# Tuning a minibinder against FliW

The target is FliW, a flagellar assembly factor from *Carboxydothermus hydrogenoformans*. The binding site spans strands and loops rich in nonpolar side chains, along with several charged residues and part of a helix.

Target sequence: MFILRLFSPAFGEIEADESQIFSFPEGLPGFSHLKKFLLIRHRDNSPFFFLIAIDEPEIYFILIEPSRLLADYHVELSCEQQGLLHLSEETPVLSLNIVRIPPEAKEMIINLKAPVVFNLQEKIARQIILDADYPVRYPIPLSKVKEKADAGTK

Starting minibinder, 89 residues: MSEKEKEFLKALEELAKKFPKLQLVKVFVQLLAISEDIKEGLEDIKKFFENISEEQLEKVAEKIKDPEERKEFKEMFKELEKKVKELEQ

Here is the predicted structure of the unmutated complex.
């Protein structure tokens, strides 16, 4: 197990192991040159993750696991998309959505149209545009997120 | 909230109003926003202050082109650091 040490202007000094590193063969939109990202859960039992570019660690994204908030949200990948991610029926997969939190910090805006899908076995990931008619900008009050997290801890 | 927690949040709000485009300011606000309670968010922010060197802080401040604003940022940042450490008292 190797420990990666990385300085981020947003997070300071970060220590992480190589199992948290994912290859993004096509990067992310607007960042196609960034091919490797570090995925860190915010805290144990938090639905939030940070995705940090290893080569330019000032660039990061906040991701959320939508299953804790949106029971009706389903990520269905085409056969072509499954192939691009090297997915079979037995492959462990994680699907997360990019969020933006405006400075007022009262709501978050989730991109439901384009989840980031991680192949946890081969450590590759891609942002996938779903065929389903989901919004790119879906606002949710942060108070609603915290209410669901509190209920889950009872 | 304690009075010291209120003082810290006011200081963070002032820094965020003056330097809203800095990544570290954005992440502090975001950490408080996604945390289950204020104490968790403050612990996240404290870890940042524990993990940043003076050289690294200088690199962050270089994003501010105006030398007077850069000096003001460093002063406000050090005051914020002092306040977060006082929350352990």
């Amino acid at each position: 197990m190797f420990i990666l040490r990385l300085f981020s202007p947003a997070f300071g000094e970060i220590e992480a192991d190589e199992s948290q590193i994912f290859s993004f063969p096509e990067g992310l939109p607007g960042f196609s040159h960034l091919k490797k990202f570090l995925l860190i859960r915010h805290r144990d039992n938090s639905p939030f993750f940070f995705l940090i570019a290893i080569d330019e660690p000032e660039i990061y994204f906040i991701l959320i696991e939508p299953s804790r908030l949106l029971a009706d949200y389903h990520v269905e990948l085409s056969c072509e998309q499954q192939g691009l991610l090297h997915l079979s029926e037995e492959t462990p997969v994680l699907s997360l959505n990019i969020v933006r939190i405006p400075p007022e910090a009262k709501e978050m805006i989730i991109n439901l149209k384009a989840p980031v899908v991680f192949n946890l076995q081969e450590k590759i990931a891609r942002q996938i545009i779903l065929d389903a008619d989901y919004p790119v900008r879906y606002p949710i009050p942060l108070s609603k997120v915290k209410e669901k997290a509190d209920a889950g801890t009872k | 909230m304690s009075e010291k927690e209120k003082e810290f949040l006011k200081a963070l709000e002032e820094l965020a109003k003056k330097f809203p485009k800095l990544q570290l300011v954005k992440v502090f606000v975001q950490l408080l926003a996604i945390s289950e309670d204020i104490k968790e968010g403050l612990e996240d922010i404290k870890k940042f202050f524990e993990n940043i060197s003076e050289e690294q802080l200088e690199k962050v401040a270089e994003k501010i082109k105006d030398p007077e604003e850069r000096k003001e940022f460093k002063e406000m940042f050090k005051e914020l650091e002092k306040k977060v450490k006082e929350l352990e008292q």

The binder's second helix lies against target A10, F11, F48, F50, Y60 and I62. Its third helix reaches target H42 and R43, and its fourth meets target F7 and P9. All structures and binding outcomes here are computed predictions, not experimental measurements.

Each design mutates the current lead, which is initially the starting sequence.

## Design 1: Q56D

Binder Q56, in the fourth helix, rests against target F7 and hydrogen-bonds to target E13. With aspartate here, the design scores below the current lead and is set aside.

D56 touches both residues, but the hydrogen bond gives way to two neighboring negative charges. Binder N51 also loses its backbone hydrogen bond to target E13. Both changes probably contribute.

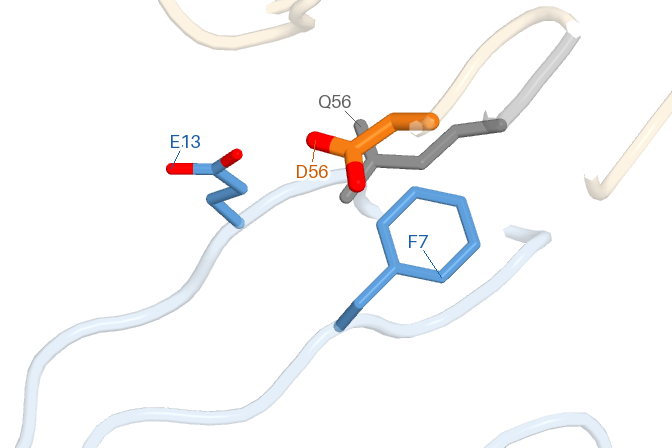
Q56D beside target F7 and E13, with the old side chain in gray, the new one in orange and target residues in blue. Dashes in these pictures mark polar contacts in a single prediction; the text goes by what most predictions agree on, which may be fewer bonds.

## Design 2: Q23F/I34A

Both mutations lie in the second helix, where Q23 hydrogen-bonds to the backbone of target E58 and I34 nestles against target H42, F48 and F50. The calculation strongly disfavors the pair.

The binder can no longer be placed reliably, so its new contacts are uncertain. Alanine may remove needed packing, or phenylalanine may crowd the interface; this design cannot separate the two.

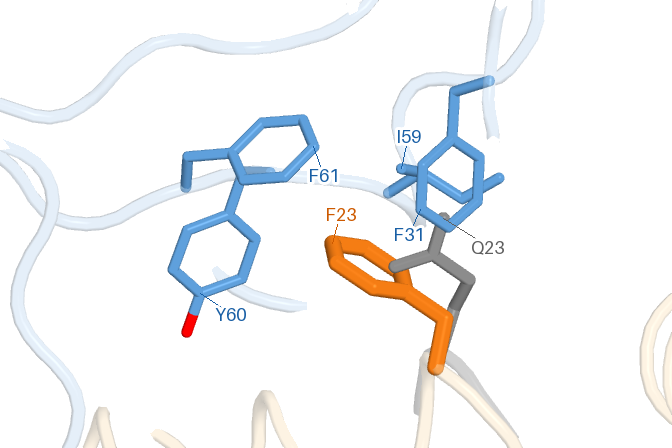
Q23F, with the previous binder overlaid on the new pose, near target F31, I59, Y60 and F61.

## Design 3: Q30Y

Q30, in the binder's second helix, hydrogen-bonds to target Y60 and touches target I62. The tyrosine variant scores level with the current lead and is not adopted.

Its ring lies against target Y60, I62 and I101. The broader packing may offset the lost hydrogen bond.

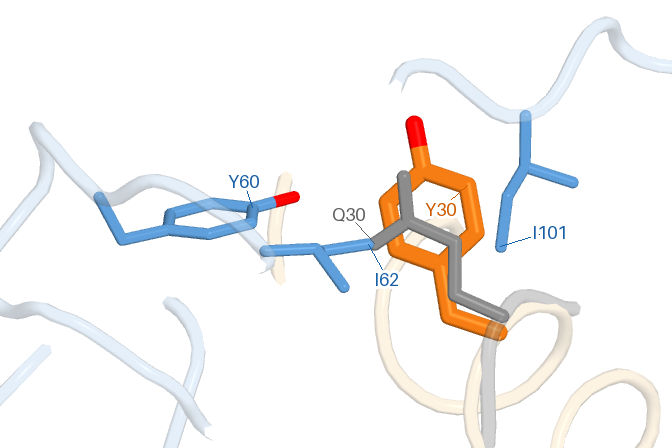
Q30Y with target Y60, I62 and I101.

## Design 4: E36Q

Binder loop residue E36 sits near target D150, which is also negative. Changing it to neutral glutamine leaves predicted binding essentially unchanged, and E36 stays.

Q36 only grazes target K146, A149 and D150. The original repulsion apparently costs little.

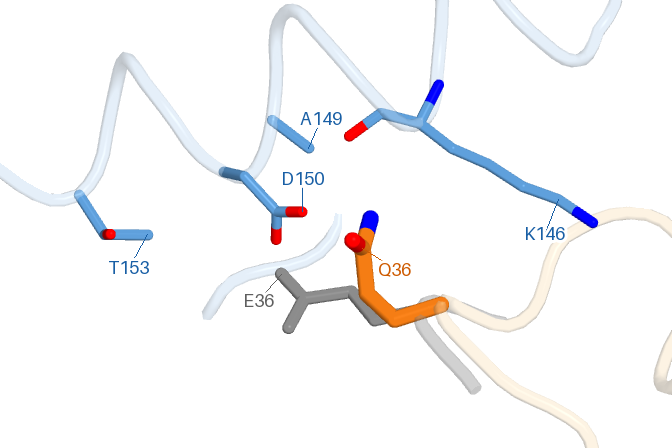
E36Q with target K146, A149, D150 and T153.

## Design 5: K26M

K26, in the second helix, makes only glancing contact with target Y60. The methionine variant is predicted to bind more weakly and is dropped.

M26 finds no consistent partner, and the salt bridge from binder E40 to target R43 disappears. The local contacts do not explain the decline.

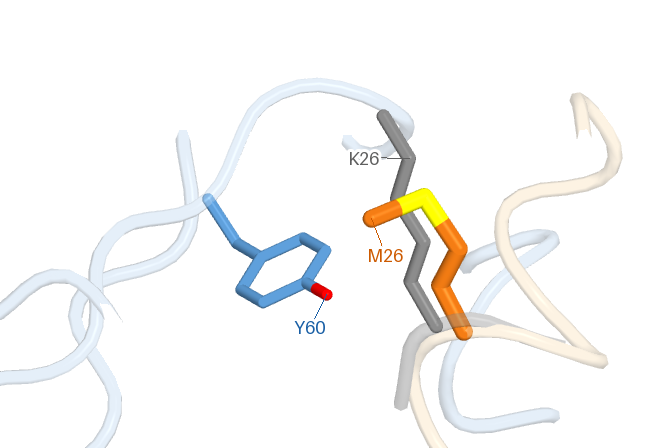
K26M beside target Y60.

## Design 6: Q30N/I34A

This design shortens two binder side chains: Q30, which meets target Y60 and I62, and I34, which meets target H42, F48 and F50. It scores far below the current lead.

Again, no reliable binding arrangement emerges. The I34A shared with design 2 is a plausible cause, although neither design isolates it.

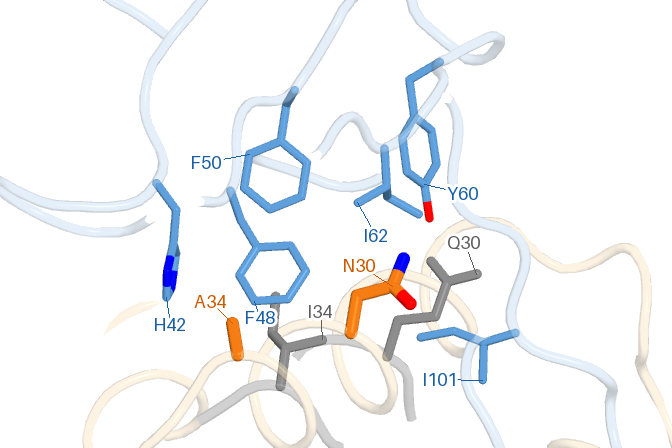
Q30N/I34A with target H42, F48, F50, Y60, I62 and I101.

## Design 7: Q23A

Alanine removes the binder amide that hydrogen-bonds to the backbone of target E58. The modelled interface improves, and this design becomes the current lead.

A23 settles against target A10, while binder K63 gains a salt bridge to target E58. A small, helix-friendly residue may fit this spot well enough to outweigh the lost bond.

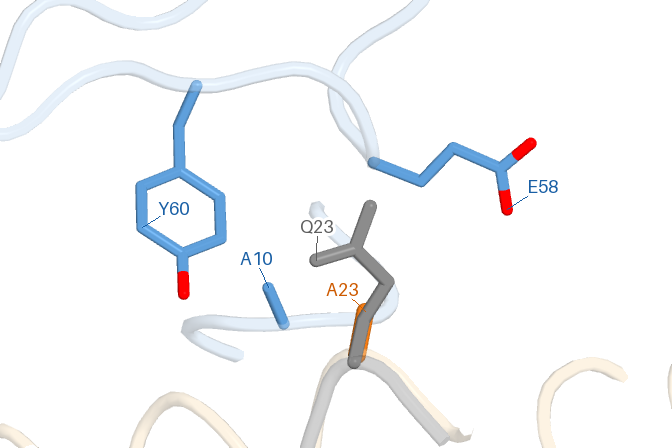
Q23A with target A10, E58 and Y60.

## Design 8: Q56F

Binder Q56 still touches target F7 and hydrogen-bonds to target E13. Phenylalanine in its place is disfavored by the calculation.

The ring contacts target F7, P9 and G12 but cannot make the hydrogen bond. Binder F48 and V60 lose their respective contacts with target G12 and P9, and binder K63 loses its salt bridge. The ring seems to gain packing at other residues' expense.

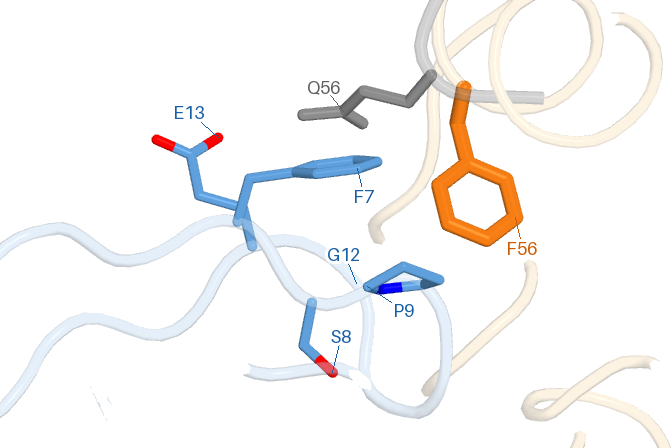
Q56F with target F7, S8, P9, G12 and E13.

## Design 9: I34V

In the current lead, I34 presses against target H42 and F48. With valine, one carbon smaller, the modelled interface deteriorates sharply, so isoleucine stays.

V34 touches the same two residues, but probably fills the space less completely. This supports the suspicion that I34A hurts designs 2 and 6.

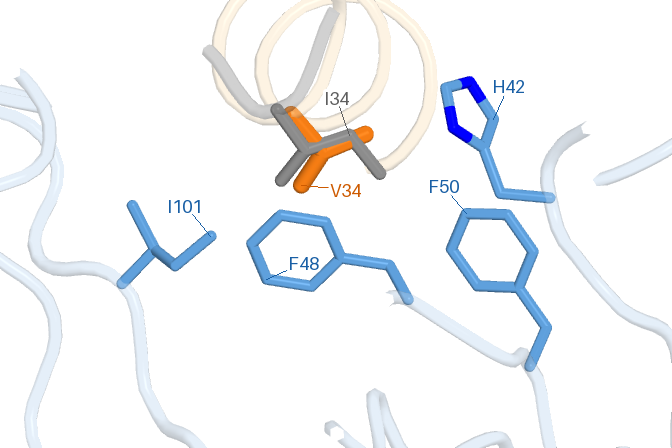
I34V with target H42, F48, F50 and I101.

## Design 10: D44E

D44, in the binder's third helix, hydrogen-bonds to target H42 and forms a salt bridge with target R43. The longer glutamate scores below the current lead.

E44 keeps both interactions, but binder E40 loses a backbone hydrogen bond with target R43. The extra length may distort this polar network even though the charge is conserved.

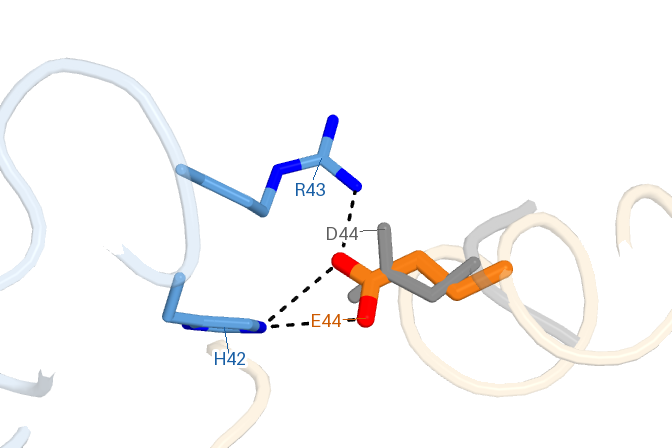
D44E with target H42 and R43.

## Design 11: I52F/Q56D

Binder loop residue I52 now has no persistent target contact, while Q56 meets target F7 and E13. The double mutation is slightly favored by the calculation, and both changes join Q23A in the current lead.

F52 reaches target G12, and D56 touches target F7 and E13 despite sharing the latter's charge. Since Q56D alone is disfavored in design 1, the new ring may compensate for it. However, Q23A is now present and I52F is never tested alone, so the credit is uncertain.

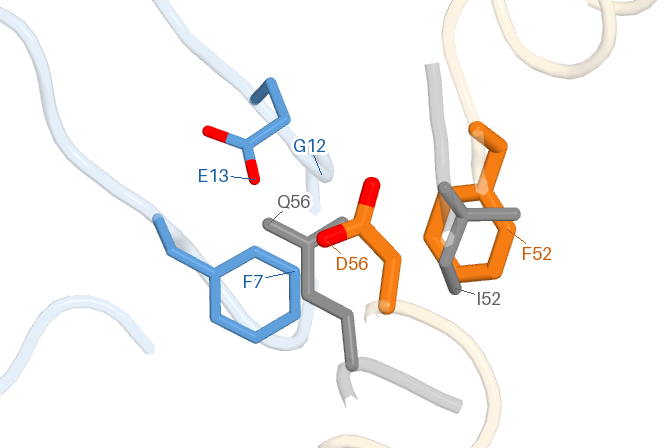
I52F/Q56D with target F7, G12 and E13.

## Design 12: V60L

V60, in the fourth helix, sits against target P9. The leucine variant is predicted to bind far more weakly and is discarded.

L60 reaches target F7 as well as P9, but binder F52 separates from target G12, and binder D56 stops packing against target E13. The larger side chain may wedge this part of the binder away.

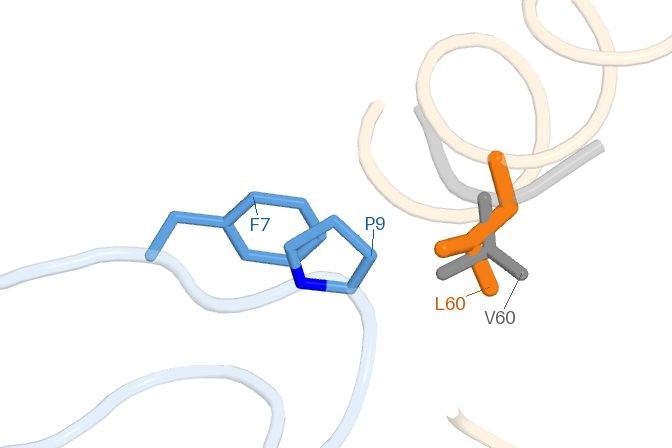
V60L with target F7 and P9.

## Design 13: E36Y

In the current lead, loop residue E36 lies against target A149. With tyrosine here, the modelled interface deteriorates, so glutamate is retained.

Y36 leans on target K146 instead. Elsewhere, binder V60 loses target P9, and binder E13 approaches the like-charged target E104, suggesting that the bulky ring shifts the binder unfavorably.

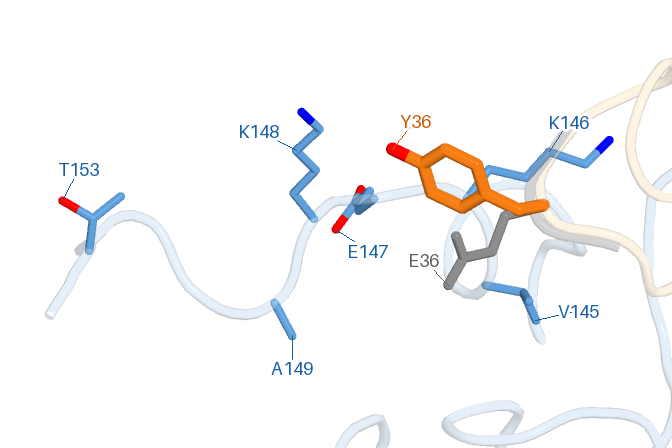
E36Y with target V145, K146, E147, K148, A149 and T153.

## Design 14: L24V

L24, in the second helix, only brushes target P9 and A10. The valine variant scores above the current lead and replaces it.

V24 packs against target A10, and binder K63 adds packing with target E58. Binder D56 moves away from target E13, while binder F52 loses target G12. The compact valine may let the binder settle more snugly, with less repulsion.

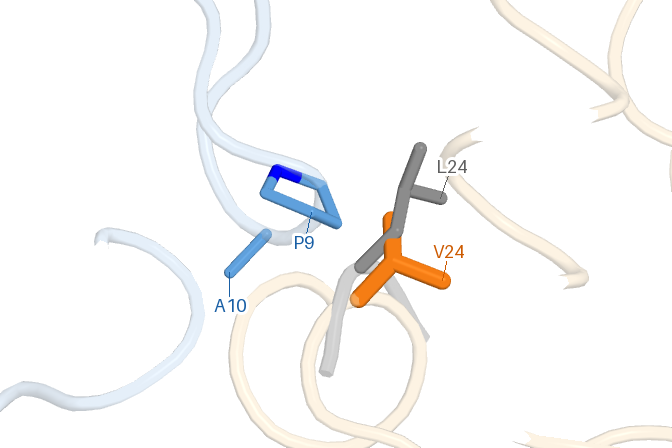
L24V with target P9 and A10.

## The resulting binder

Design 14 is the best overall. It carries Q23A/L24V/I52F/Q56D, scores far above the starting sequence and has a confidently predicted interface.

Final sequence: MSEKEKEFLKALEELAKKFPKLAVVKVFVQLLAISEDIKEGLEDIKKFFENFSEEDLEKVAEKIKDPEERKEFKEMFKELEKKVKELEQ

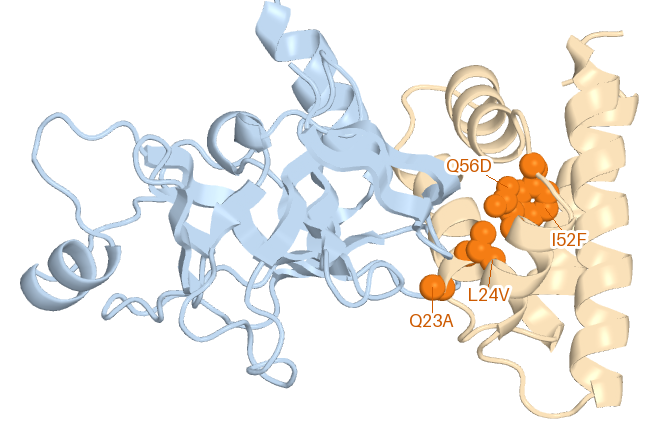
The final complex, with the target in pale blue, the binder in pale orange and the Q23A/L24V/I52F/Q56D side chains as orange spheres.

## What FliW wants from a binder

The predictions favor a closely fitted, largely nonpolar second helix. Compact binder residues A23, V24 and V27 gather around target A10, L31 covers target F50, and I34 meets target H42 and F48. Avoid shrinking I34: every design that does so scores far lower. At binder position 30, glutamine and tyrosine serve about equally against target Y60 and I62.

The favored designs also keep their polar anchors. Binder E40 and D44 pair with target R43, with aspartate preferred over glutamate at 44. Binder K63 pairs with target E58, and the backbone of binder A33 and S35 hydrogen-bonds to target K146.

Along the target's N-terminal stretch, binder F48 covers A10, F11 and G12, and binder V60 fits against P9. Binder F52 and D56 are slightly favored together, although F52 ends without a steady contact. The calculation disfavors the binder mutation K26M and the added bulk of E36Y, Q56F and especially V60L, whose new contacts come with losses elsewhere.